# Editing a nanobody against a MAPEG family protein

The target, a MAPEG family protein from Alphaproteobacteria: MNLLLIVSAIAGFGCAIGHSYLSERYILRPLYAATNGSRILENPVNRRLMYAMWHLPSIAWSLVAAATLWMFFAPQWFDATASTLLLYFGIGIYMPAALWNAIAFRGPHVGNILLTIASLALWFGVNV

The starting nanobody: EVQLVESGGGLVQAGGSLRLSCVASGIDVSEYQLAWYRQPPGNERDWVATIFKALISYADSVKGRFTVSRDNAKNTLYLQMNSLEPEDTATYYCWDYQNKIWGQGTLVTVSS

Modelled complex:
Amino acid sequence: MNLLLIVSAIAGFGCAIGHSYLSERYILRPLYAATNGSRILENPVNRRLMYAMWHLPSIAWSLVAAATLWMFFAPQWFDATASTLLLYFGIGIYMPAALWNAIAFRGPHVGNILLTIASLALWFGVNV
Amino acid sequence: EVQLVESGGGLVQAGGSLRLSCVASGIDVSEYQLAWYRQPPGNERDWVATIFKALISYADSVKGRFTVSRDNAKNTLYLQMNSLEPEDTATYYCWDYQNKIWGQGTLVTVSS
């Protein structure tokens, strides 16, 4: 069985957990504690929407990682079409996020490294 | 035109081993979803194993005893059958899911 699928799932879950934890600790909590008179941030609906939307990438990465584990443990559920769709949509979710993270940090960061590992491990795990 | 040609069947004693080959033409075995099926005498075809790229799955009845592999240079799919039992007696077929083409089959007889 191809253990690269496990590596991909660990990297994807790891990035999801890290993104949500670090974003809460270092971005969202400080931002909401110091609105600085911003009419956007003083509106509680806007704060709730921003909070939810900030965590959506973690949900997306977790779903791809969970589907990758499903493929590893139960390959009989994954025909050629399902495997190919998971591969392309999975990379299509992981890699744009890795690229934007790299742009934001102007270089390597644990987030773009994990998302790249998740993408490469998924590709090699299906194809090789 | 897609063709699948199985070979390697024969008579083998219980507990023995046999390797079947499925030579493909018109498709690339490394890119197509292929399978082994078997048809015991007087019965319907039963699924044995499926391979697509690096993804391989097996029927419960053959897990741990049968192994699917391929040789991309020879465009050939293999079925290594170990610890054969009389219940494994069947005509074995190669199947292409995408083109819906069967091979002609190769007979495996396992004697007790």
């Amino acid at each position: 069985m191809n253990l690269l699928l496990i590596v991909s799932a660990i990297a994807g879950f790891g990035c999801a957990i890290g993104h949500s934890y670090l974003s809460e600790r270092y971005i969202l909590r400080p931002l909401y504690a110091a609105t600085n008179g911003s009419r956007i941030l003083e509106n509680p609906v806007n704060r709730r929407l921003m909070y939810a939307m900030w965590h959506l990438p973690s949900i997306a990465w977790s779903l791809v990682a969970a589907a990758t584990l499903w493929m590893f443990f139960a390959p009989q559920w994954f025909d050629a079409t399902a495997s190919t769709l998971l591969l392309y949509f999975g990379i299509g979710i992981y890699m744009p996020a890795a690229l934007w993270n790299a742009i934001a940090f102007r270089g390597p960061h644990v987030g773009n490294i994990l998302l790249t590992i998740a993408s490469l491990a998924l590709w090699f795990g299906v194809n090789v | 035109e897609v063709q699948l040609v199985e070979s390697g069947g024969g008579l083998v004693q219980a507990g023995g081993s046999l390797r079947l080959s499925c030579v493909a033409s018109g498709i690339d075995v490394s890119e197509y979803q292929l399978a082994w099926y078997r048809q015991p005498p007087g019965n319907e075809r039963d699924w044995v194993a499926t391979i697509f790229k690096a993804l391989i799955s097996y029927a419960d009845s053959v897990k741990g005893r049968f192994t699917v592999s391929r040789d991309n240079a020879k465009n050939t799919l293999y079925l290594q059958m170990n610890s054969l039992e009389p219940e494994d007696t069947a005509t074995y077929y190669c199947w292409d899911y995408q083109n819906k083409i069967w091979g002609q089959g190769t007979l495996v007889t396992v004697s007790s």

The site combines the target's stretch from Met71 to Ser83, where helical segments flank a short loop, with its C-terminal Val126, Asn127 and Val128. The nanobody reaches it through the loops CDR1 and CDR2. Numbering is sequential along each chain, not by an antibody scheme.

All structures and effects here are computed predictions, plausible but untested. Each candidate edits the nanobody and is compared with the reference, the best design so far.

## Aspartate at 33, proline at 55

What happens with aspartate in place of Gln33 in CDR1 and proline in place of Leu55 in CDR2?

Prediction: The pair is expected to hurt badly. In the reference, Gln33 lies against the target's Asp79 and Ala80, hydrogen-bonding to the Ala80 backbone, while Leu55 touches target Met71. The candidate has no reliable pose. Aspartate might repel Asp79, and proline might distort the loop.

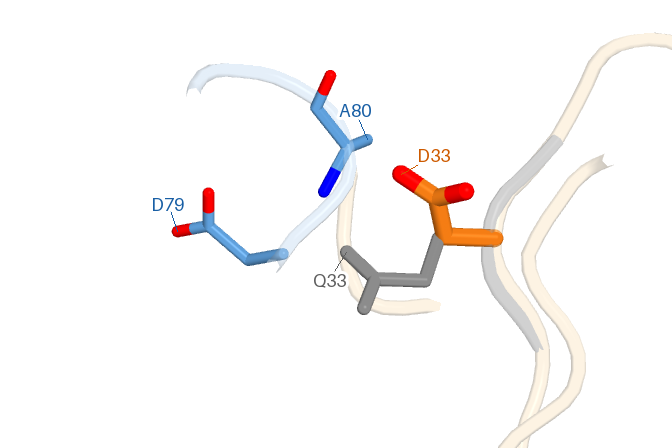
Aspartate 33 is overlaid on the reference pose near Asp79 and Ala80, with the old side chain gray, the new orange and target residues blue. Each close-up shows one of several predicted models, with close polar atoms joined by dashes; a bond that most other predictions lack is treated as absent in the text.

## Tyrosine at 52, arginine at 53

How does CDR2 take tyrosine in place of Phe52 and arginine in place of Lys53?

Prediction: These edits are expected to hurt. Phe52 rests on the target's Ala80 and Ser83, and Lys53 hydrogen-bonds to target Asn127. Both replacements are chemically conservative, yet the placement becomes uncertain, and the contacts do not say why.

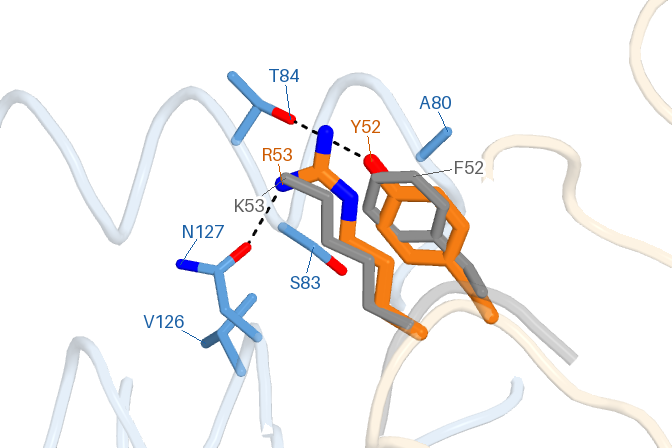
Tyrosine 52 and arginine 53 appear with target Ala80, Ser83 and Asn127.

## Phenylalanine at 56, asparagine at 57

What about phenylalanine in place of Ile56 and asparagine in place of Ser57, further along CDR2?

Prediction: Expect them to hurt. Ile56 only grazes the target's Pro75, whereas Ser57 sits against Pro75 and Gln76. No dependable pose emerges, possibly because the larger side chains crowd this spot.

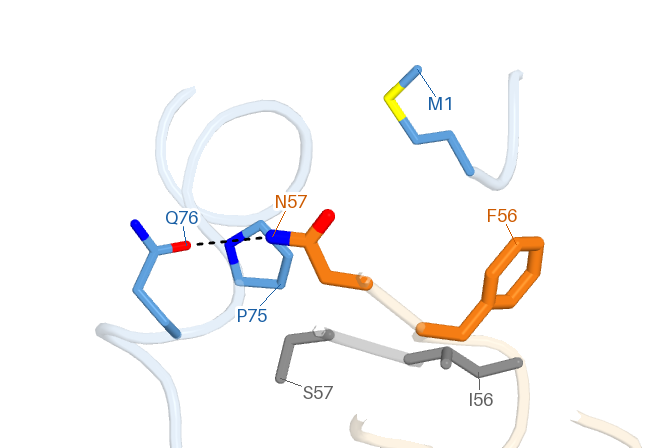
Phenylalanine 56 and asparagine 57 are shown with target Met1, Pro75 and Gln76.

## Lysine at 33

Does lysine in place of Gln33 suit the site?

Prediction: This edit is expected to hurt. A positive charge near the target's Asp79 looks attractive, but it costs the glutamine that bonds to the target's Ala80 backbone, and the docking is unresolved. A nearby opposite charge is evidently insufficient here.

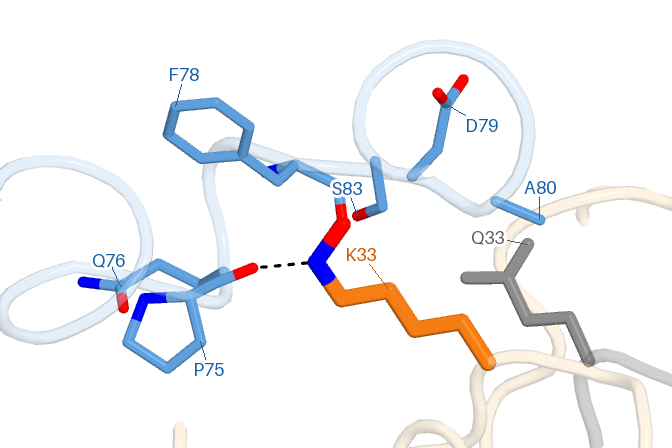
Lysine 33 is drawn with target Asp79, Ala80 and Ser83.

## Arginine at 53

What does arginine in place of Lys53 do alone?

Prediction: By itself, it is expected to hurt. The charge is preserved, but no trustworthy pose remains. In this reference, the hydrogen bond to target Asn127 may depend on lysine's slimmer tip.

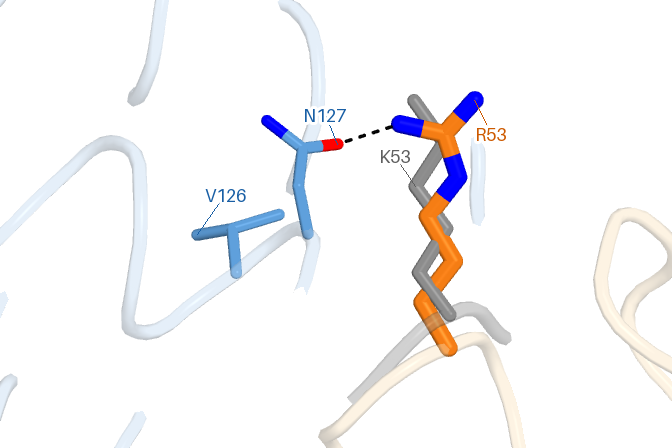
Arginine 53 appears beside target Val126 and Asn127.

## Arginine at 57

And arginine in place of Ser57?

Prediction: The change is expected to hurt. A small serine against the target's Pro75 and Gln76 becomes long and charged, and the nanobody's position is left in doubt. Limited room is one possible reason.

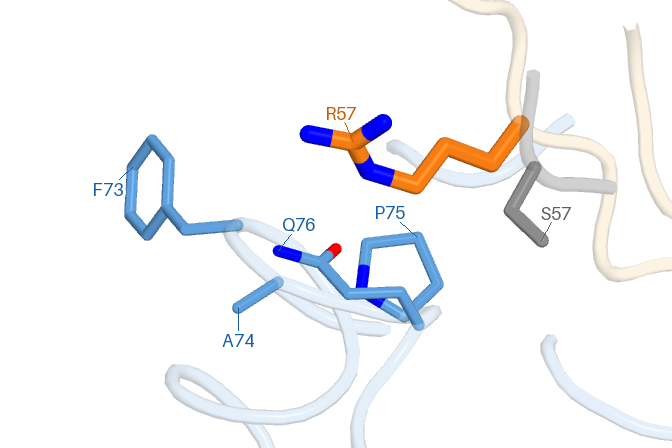
Arginine 57 is shown with target Phe73, Ala74, Pro75 and Gln76.

## Histidine at 53, methionine at 57

How do histidine in place of Lys53 and methionine in place of Ser57 fare?

Prediction: They are expected to hurt severely. Histidine may fall short of target Asn127, and methionine adds bulk by target Pro75. With no credible pose, either edit could be responsible.

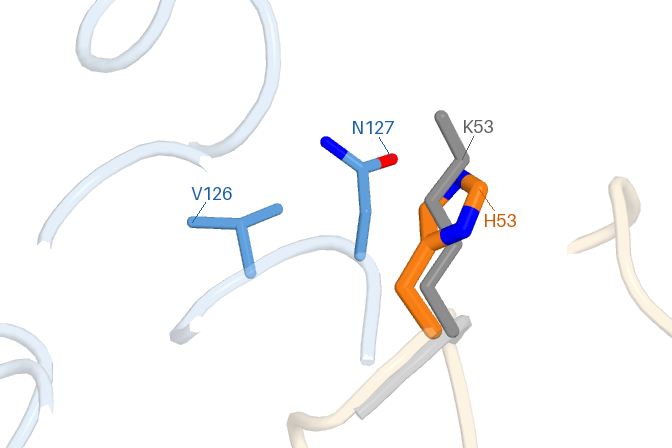
Histidine 53 is overlaid on the reference pose beside target Val126 and Asn127.

## Asparagine at 54

What follows from asparagine in place of Ala54, in CDR2?

Prediction: Asparagine is expected to hurt. Ala54 nestles against the target's Val126 and Val128 and makes a backbone-to-backbone hydrogen bond with Val126. That requires a close approach, which a larger side chain may obstruct. The candidate does not dock convincingly.

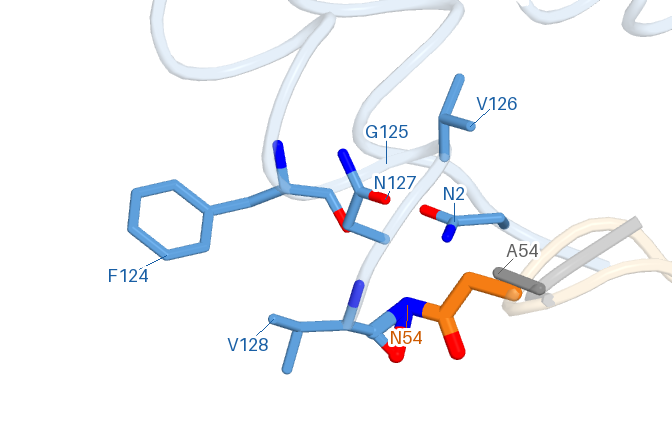
Asparagine 54 appears with target residues Phe124 through Val128.

## Tyrosine at 52, arginine at 55

What if we put tyrosine in place of Phe52 and arginine in place of Leu55?

Prediction: This combination is expected to hurt greatly. It adds a hydroxyl near the target's Ala80 and a charge where leucine meets target Met71. Both may disrupt nonpolar packing, though no pose is firm enough to tell.

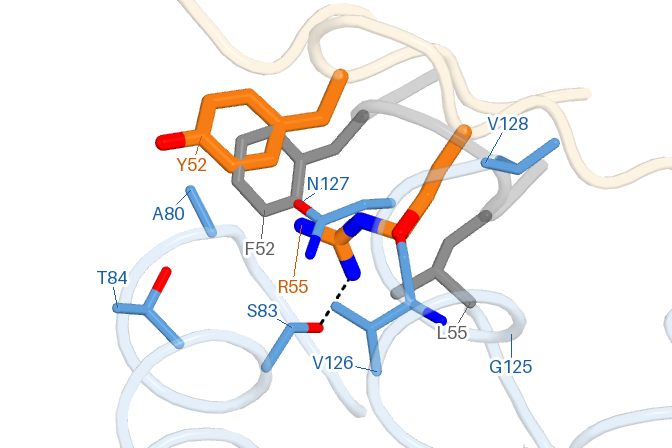
Tyrosine 52 and arginine 55 are drawn with target Ala80, Ser83 and Val126.

## Leucines at 53 and 57

How about leucine in place of both Lys53 and Ser57?

Prediction: Expect this to hurt a great deal. Leucine's side chain cannot hydrogen-bond to target Asn127, and it is bulkier than the serine beside target Pro75. The added hydrophobicity yields no reliable complex.

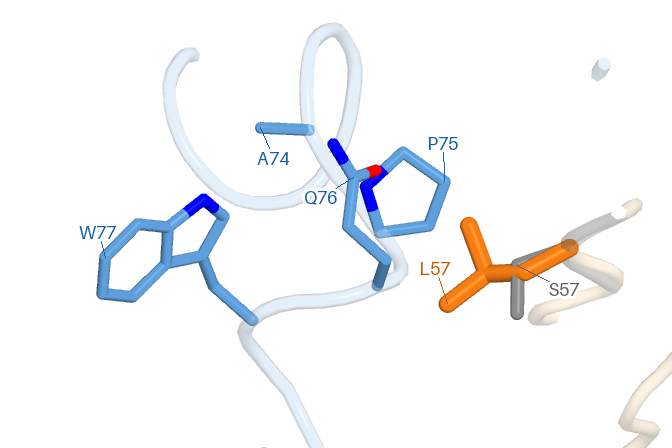
Leucine 57 is overlaid on the reference pose near target Pro75, Gln76 and Trp77.

## Leucine at 52, proline at 56

What comes of leucine in place of Phe52 and proline in place of Ile56?

Prediction: Together they are expected to hurt badly. The aromatic face on the target's Ala80 and Ser83 disappears. Ile56 has little contact to lose, but proline could reshape CDR2. The placement is too uncertain to separate these possibilities.

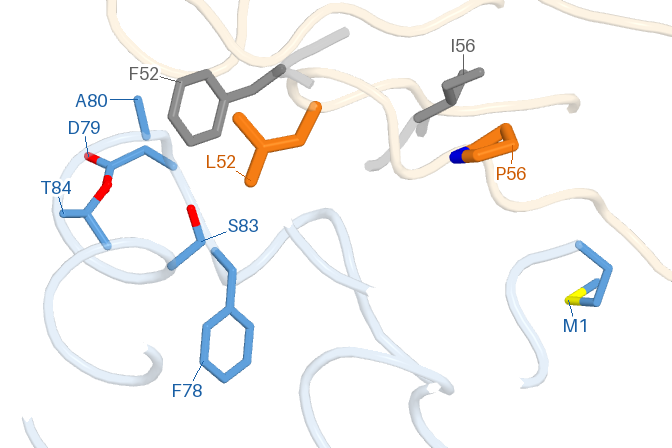
Leucine 52 and proline 56 appear with target Met1, Ala80 and Ser83.

## Asparagine at 55, phenylalanine at 56

Does the loop accept asparagine in place of Leu55 and phenylalanine in place of Ile56?

Prediction: The edits are expected to hurt considerably. The leucine on target Met71 turns polar, and no convincing pose results. All three replacements of Leu55 fare poorly, suggesting that it matters, although each comes with a second edit.

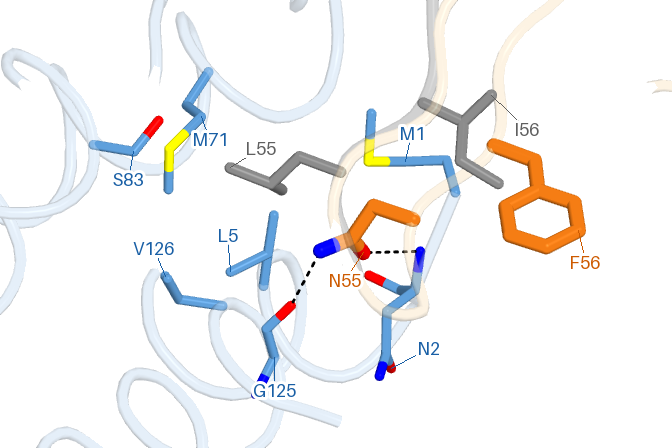
Asparagine 55 and phenylalanine 56 are shown with target Asn2, Leu5 and Met71.

## Valine at 52, tyrosine at 54

What happens with valine in place of Phe52 and tyrosine in place of Ala54?

Prediction: This exchange is expected to hurt severely, leaving the docking unresolved. Valine probably covers less of the target around Ala80 and Ser83, while tyrosine may be too big for the close approach to target Val126.

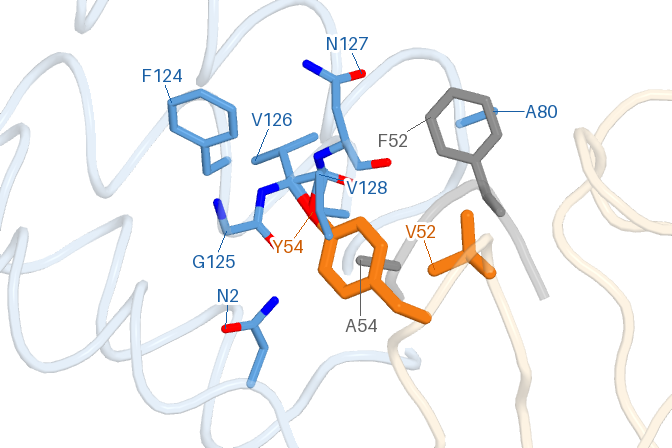
Valine 52 and tyrosine 54 are drawn with target Ala80, Val126 and Val128.

## Tyrosine at 52, arginine at 57

Where does tyrosine in place of Phe52 lead, with arginine in place of Ser57?

Prediction: It is expected to hurt, as arginine 57 does alone. The reference contacts with the target's Ala80, Ser83, Pro75 and Gln76 give way to an uncertain pose. Tyrosine offers no rescue, and its own effect remains unknown.

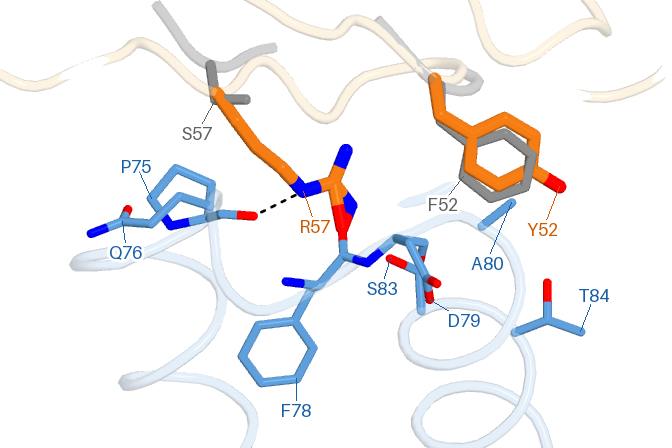
Tyrosine 52 and arginine 57 appear with target Pro75, Gln76, Ala80 and Ser83.

## Lysine at 33, tryptophan at 52

What about lysine in place of Gln33 together with tryptophan in place of Phe52?

Prediction: The pair is expected to help greatly, and this candidate becomes the reference. The pose shifts. Where phenylalanine touches the target's Ala80 and Ser83, Trp52 spans Met71, Ser83, Thr84, Leu87 and Val126, a largely nonpolar patch suited to its broad ring. Lys33 gives up glutamine's contacts with target Asp79 and Ala80 and hydrogen-bonds to Ser83 and the backbones of Pro75 and Phe78.

The nanobody's Trp47 and Thr50 now reach target Pro75, and its Ala54 meets target Asn127, while its Ser57 leaves target Gln76. Since lysine alone is expected to hurt, tryptophan may enable a pose that suits it, but tryptophan is never tried alone.

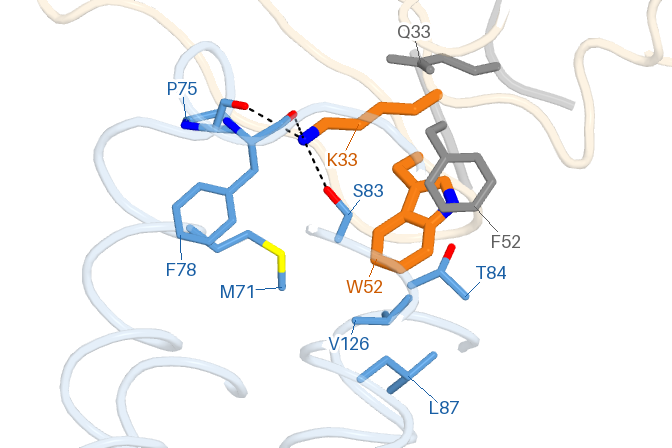
Lysine 33 and tryptophan 52 are shown with target Met71, Pro75, Phe78, Ser83, Leu87 and Val126.

## Arginine at 53 beside Trp52

With Lys33 and Trp52 carried forward, what does arginine in place of Lys53 do?

Prediction: It is expected to make little difference, so the reference keeps lysine. Here Lys53 lies against the target's Val126 and Asn127; arginine retains the first contact and hydrogen-bonds to Asn127. An extra bond need not bring a gain, and an edit's effect can depend on the pose.

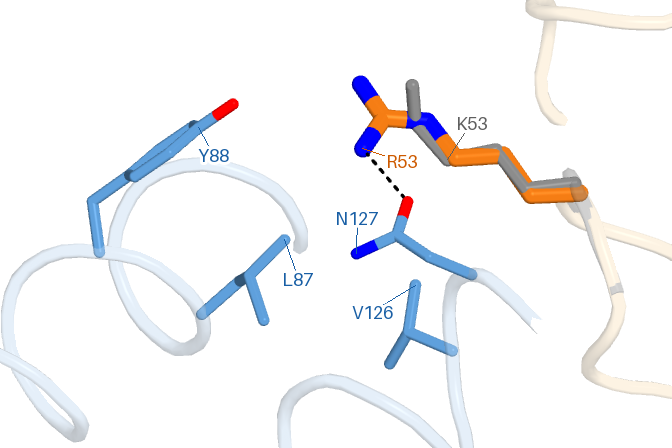
Arginine 53 appears with target Leu87, Tyr88, Val126 and Asn127.

## Tryptophan at 33, tyrosine at 54

How do tryptophan in place of Lys33 and tyrosine in place of Ala54 fare?

Prediction: Expect them to hurt badly. Tryptophan cannot reproduce lysine's three hydrogen-bonding partnerships with the target's Pro75, Phe78 and Ser83, and tyrosine may disrupt the backbone bond to target Val126. No dependable pose survives to show which matters more.

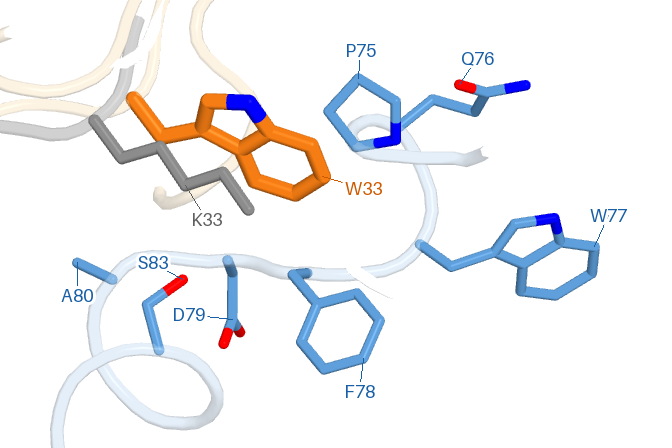
Tryptophan 33 is drawn with target Pro75, Phe78, Asp79 and Ser83.

## Isoleucine at 50

What does isoleucine in place of Thr50 do in CDR2?

Prediction: This edit is expected to help, and it joins the reference. Threonine touches only the target's Pro75, whereas isoleucine also reaches Gln76. Its larger nonpolar surface probably fits the proline ring better.

Elsewhere, the nanobody's Leu55 gains target Gly125, and its Ser57 loses a hydrogen bond to the backbone of target Phe72. In CDR3, Tyr97 moves from target Gln76 to Asp79, with which Lys100 forms a salt bridge. These adjustments may contribute too.

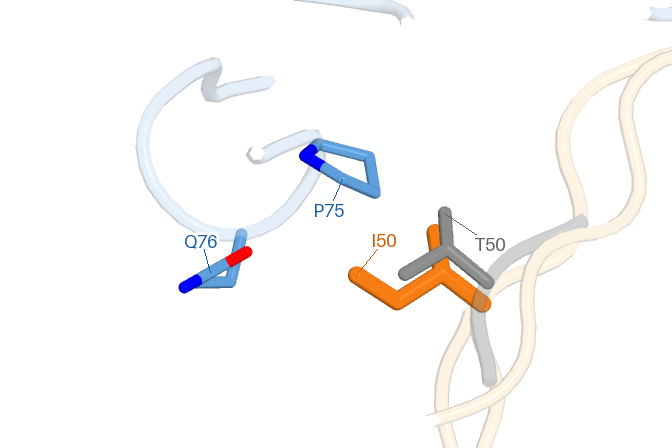
Isoleucine 50 appears beside target Pro75 and Gln76.

## What this target wants

The best design carries Lys33, Ile50 and Trp52. It has a confidently modelled interface and is expected to do far better than the start.

Its sequence: EVQLVESGGGLVQAGGSLRLSCVASGIDVSEYKLAWYRQPPGNERDWVAIIWKALISYADSVKGRFTVSRDNAKNTLYLQMNSLEPEDTATYYCWDYQNKIWGQGTLVTVSS

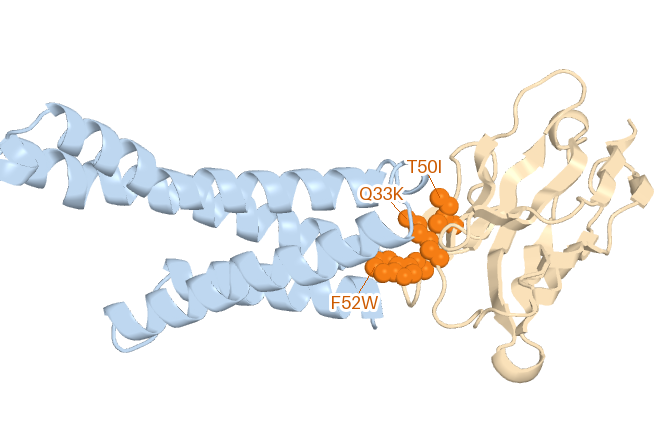
The final complex shows the target in pale blue, the nanobody in pale orange and the changed side chains as orange spheres.

The predictions favor tryptophan at 52, covering the target's Met71, Leu87 and Val126, paired with lysine at 33, donating hydrogen bonds to target Ser83 and nearby backbone. They also favor nonpolar packing on the target's Pro75 and Gln76, from Ile50 and framework Trp47.

At the target's C-terminus, the favored arrangement has lysine or arginine at 53, a small alanine at 54 to preserve the backbone bond with Val126, and leucine at 55, which also meets target Asn2 and Leu5. Ser57 and the backbone of Ile56 hydrogen-bond to that Asn2, while the nanobody's Tyr97 and Lys100 engage target Asp79.

They disfavor enlarging position 54 and, at least in the starting pose, position 57. Prolines in CDR2, polar residues at 55 and smaller residues at 52 also look unpromising, though that evidence comes only from paired edits.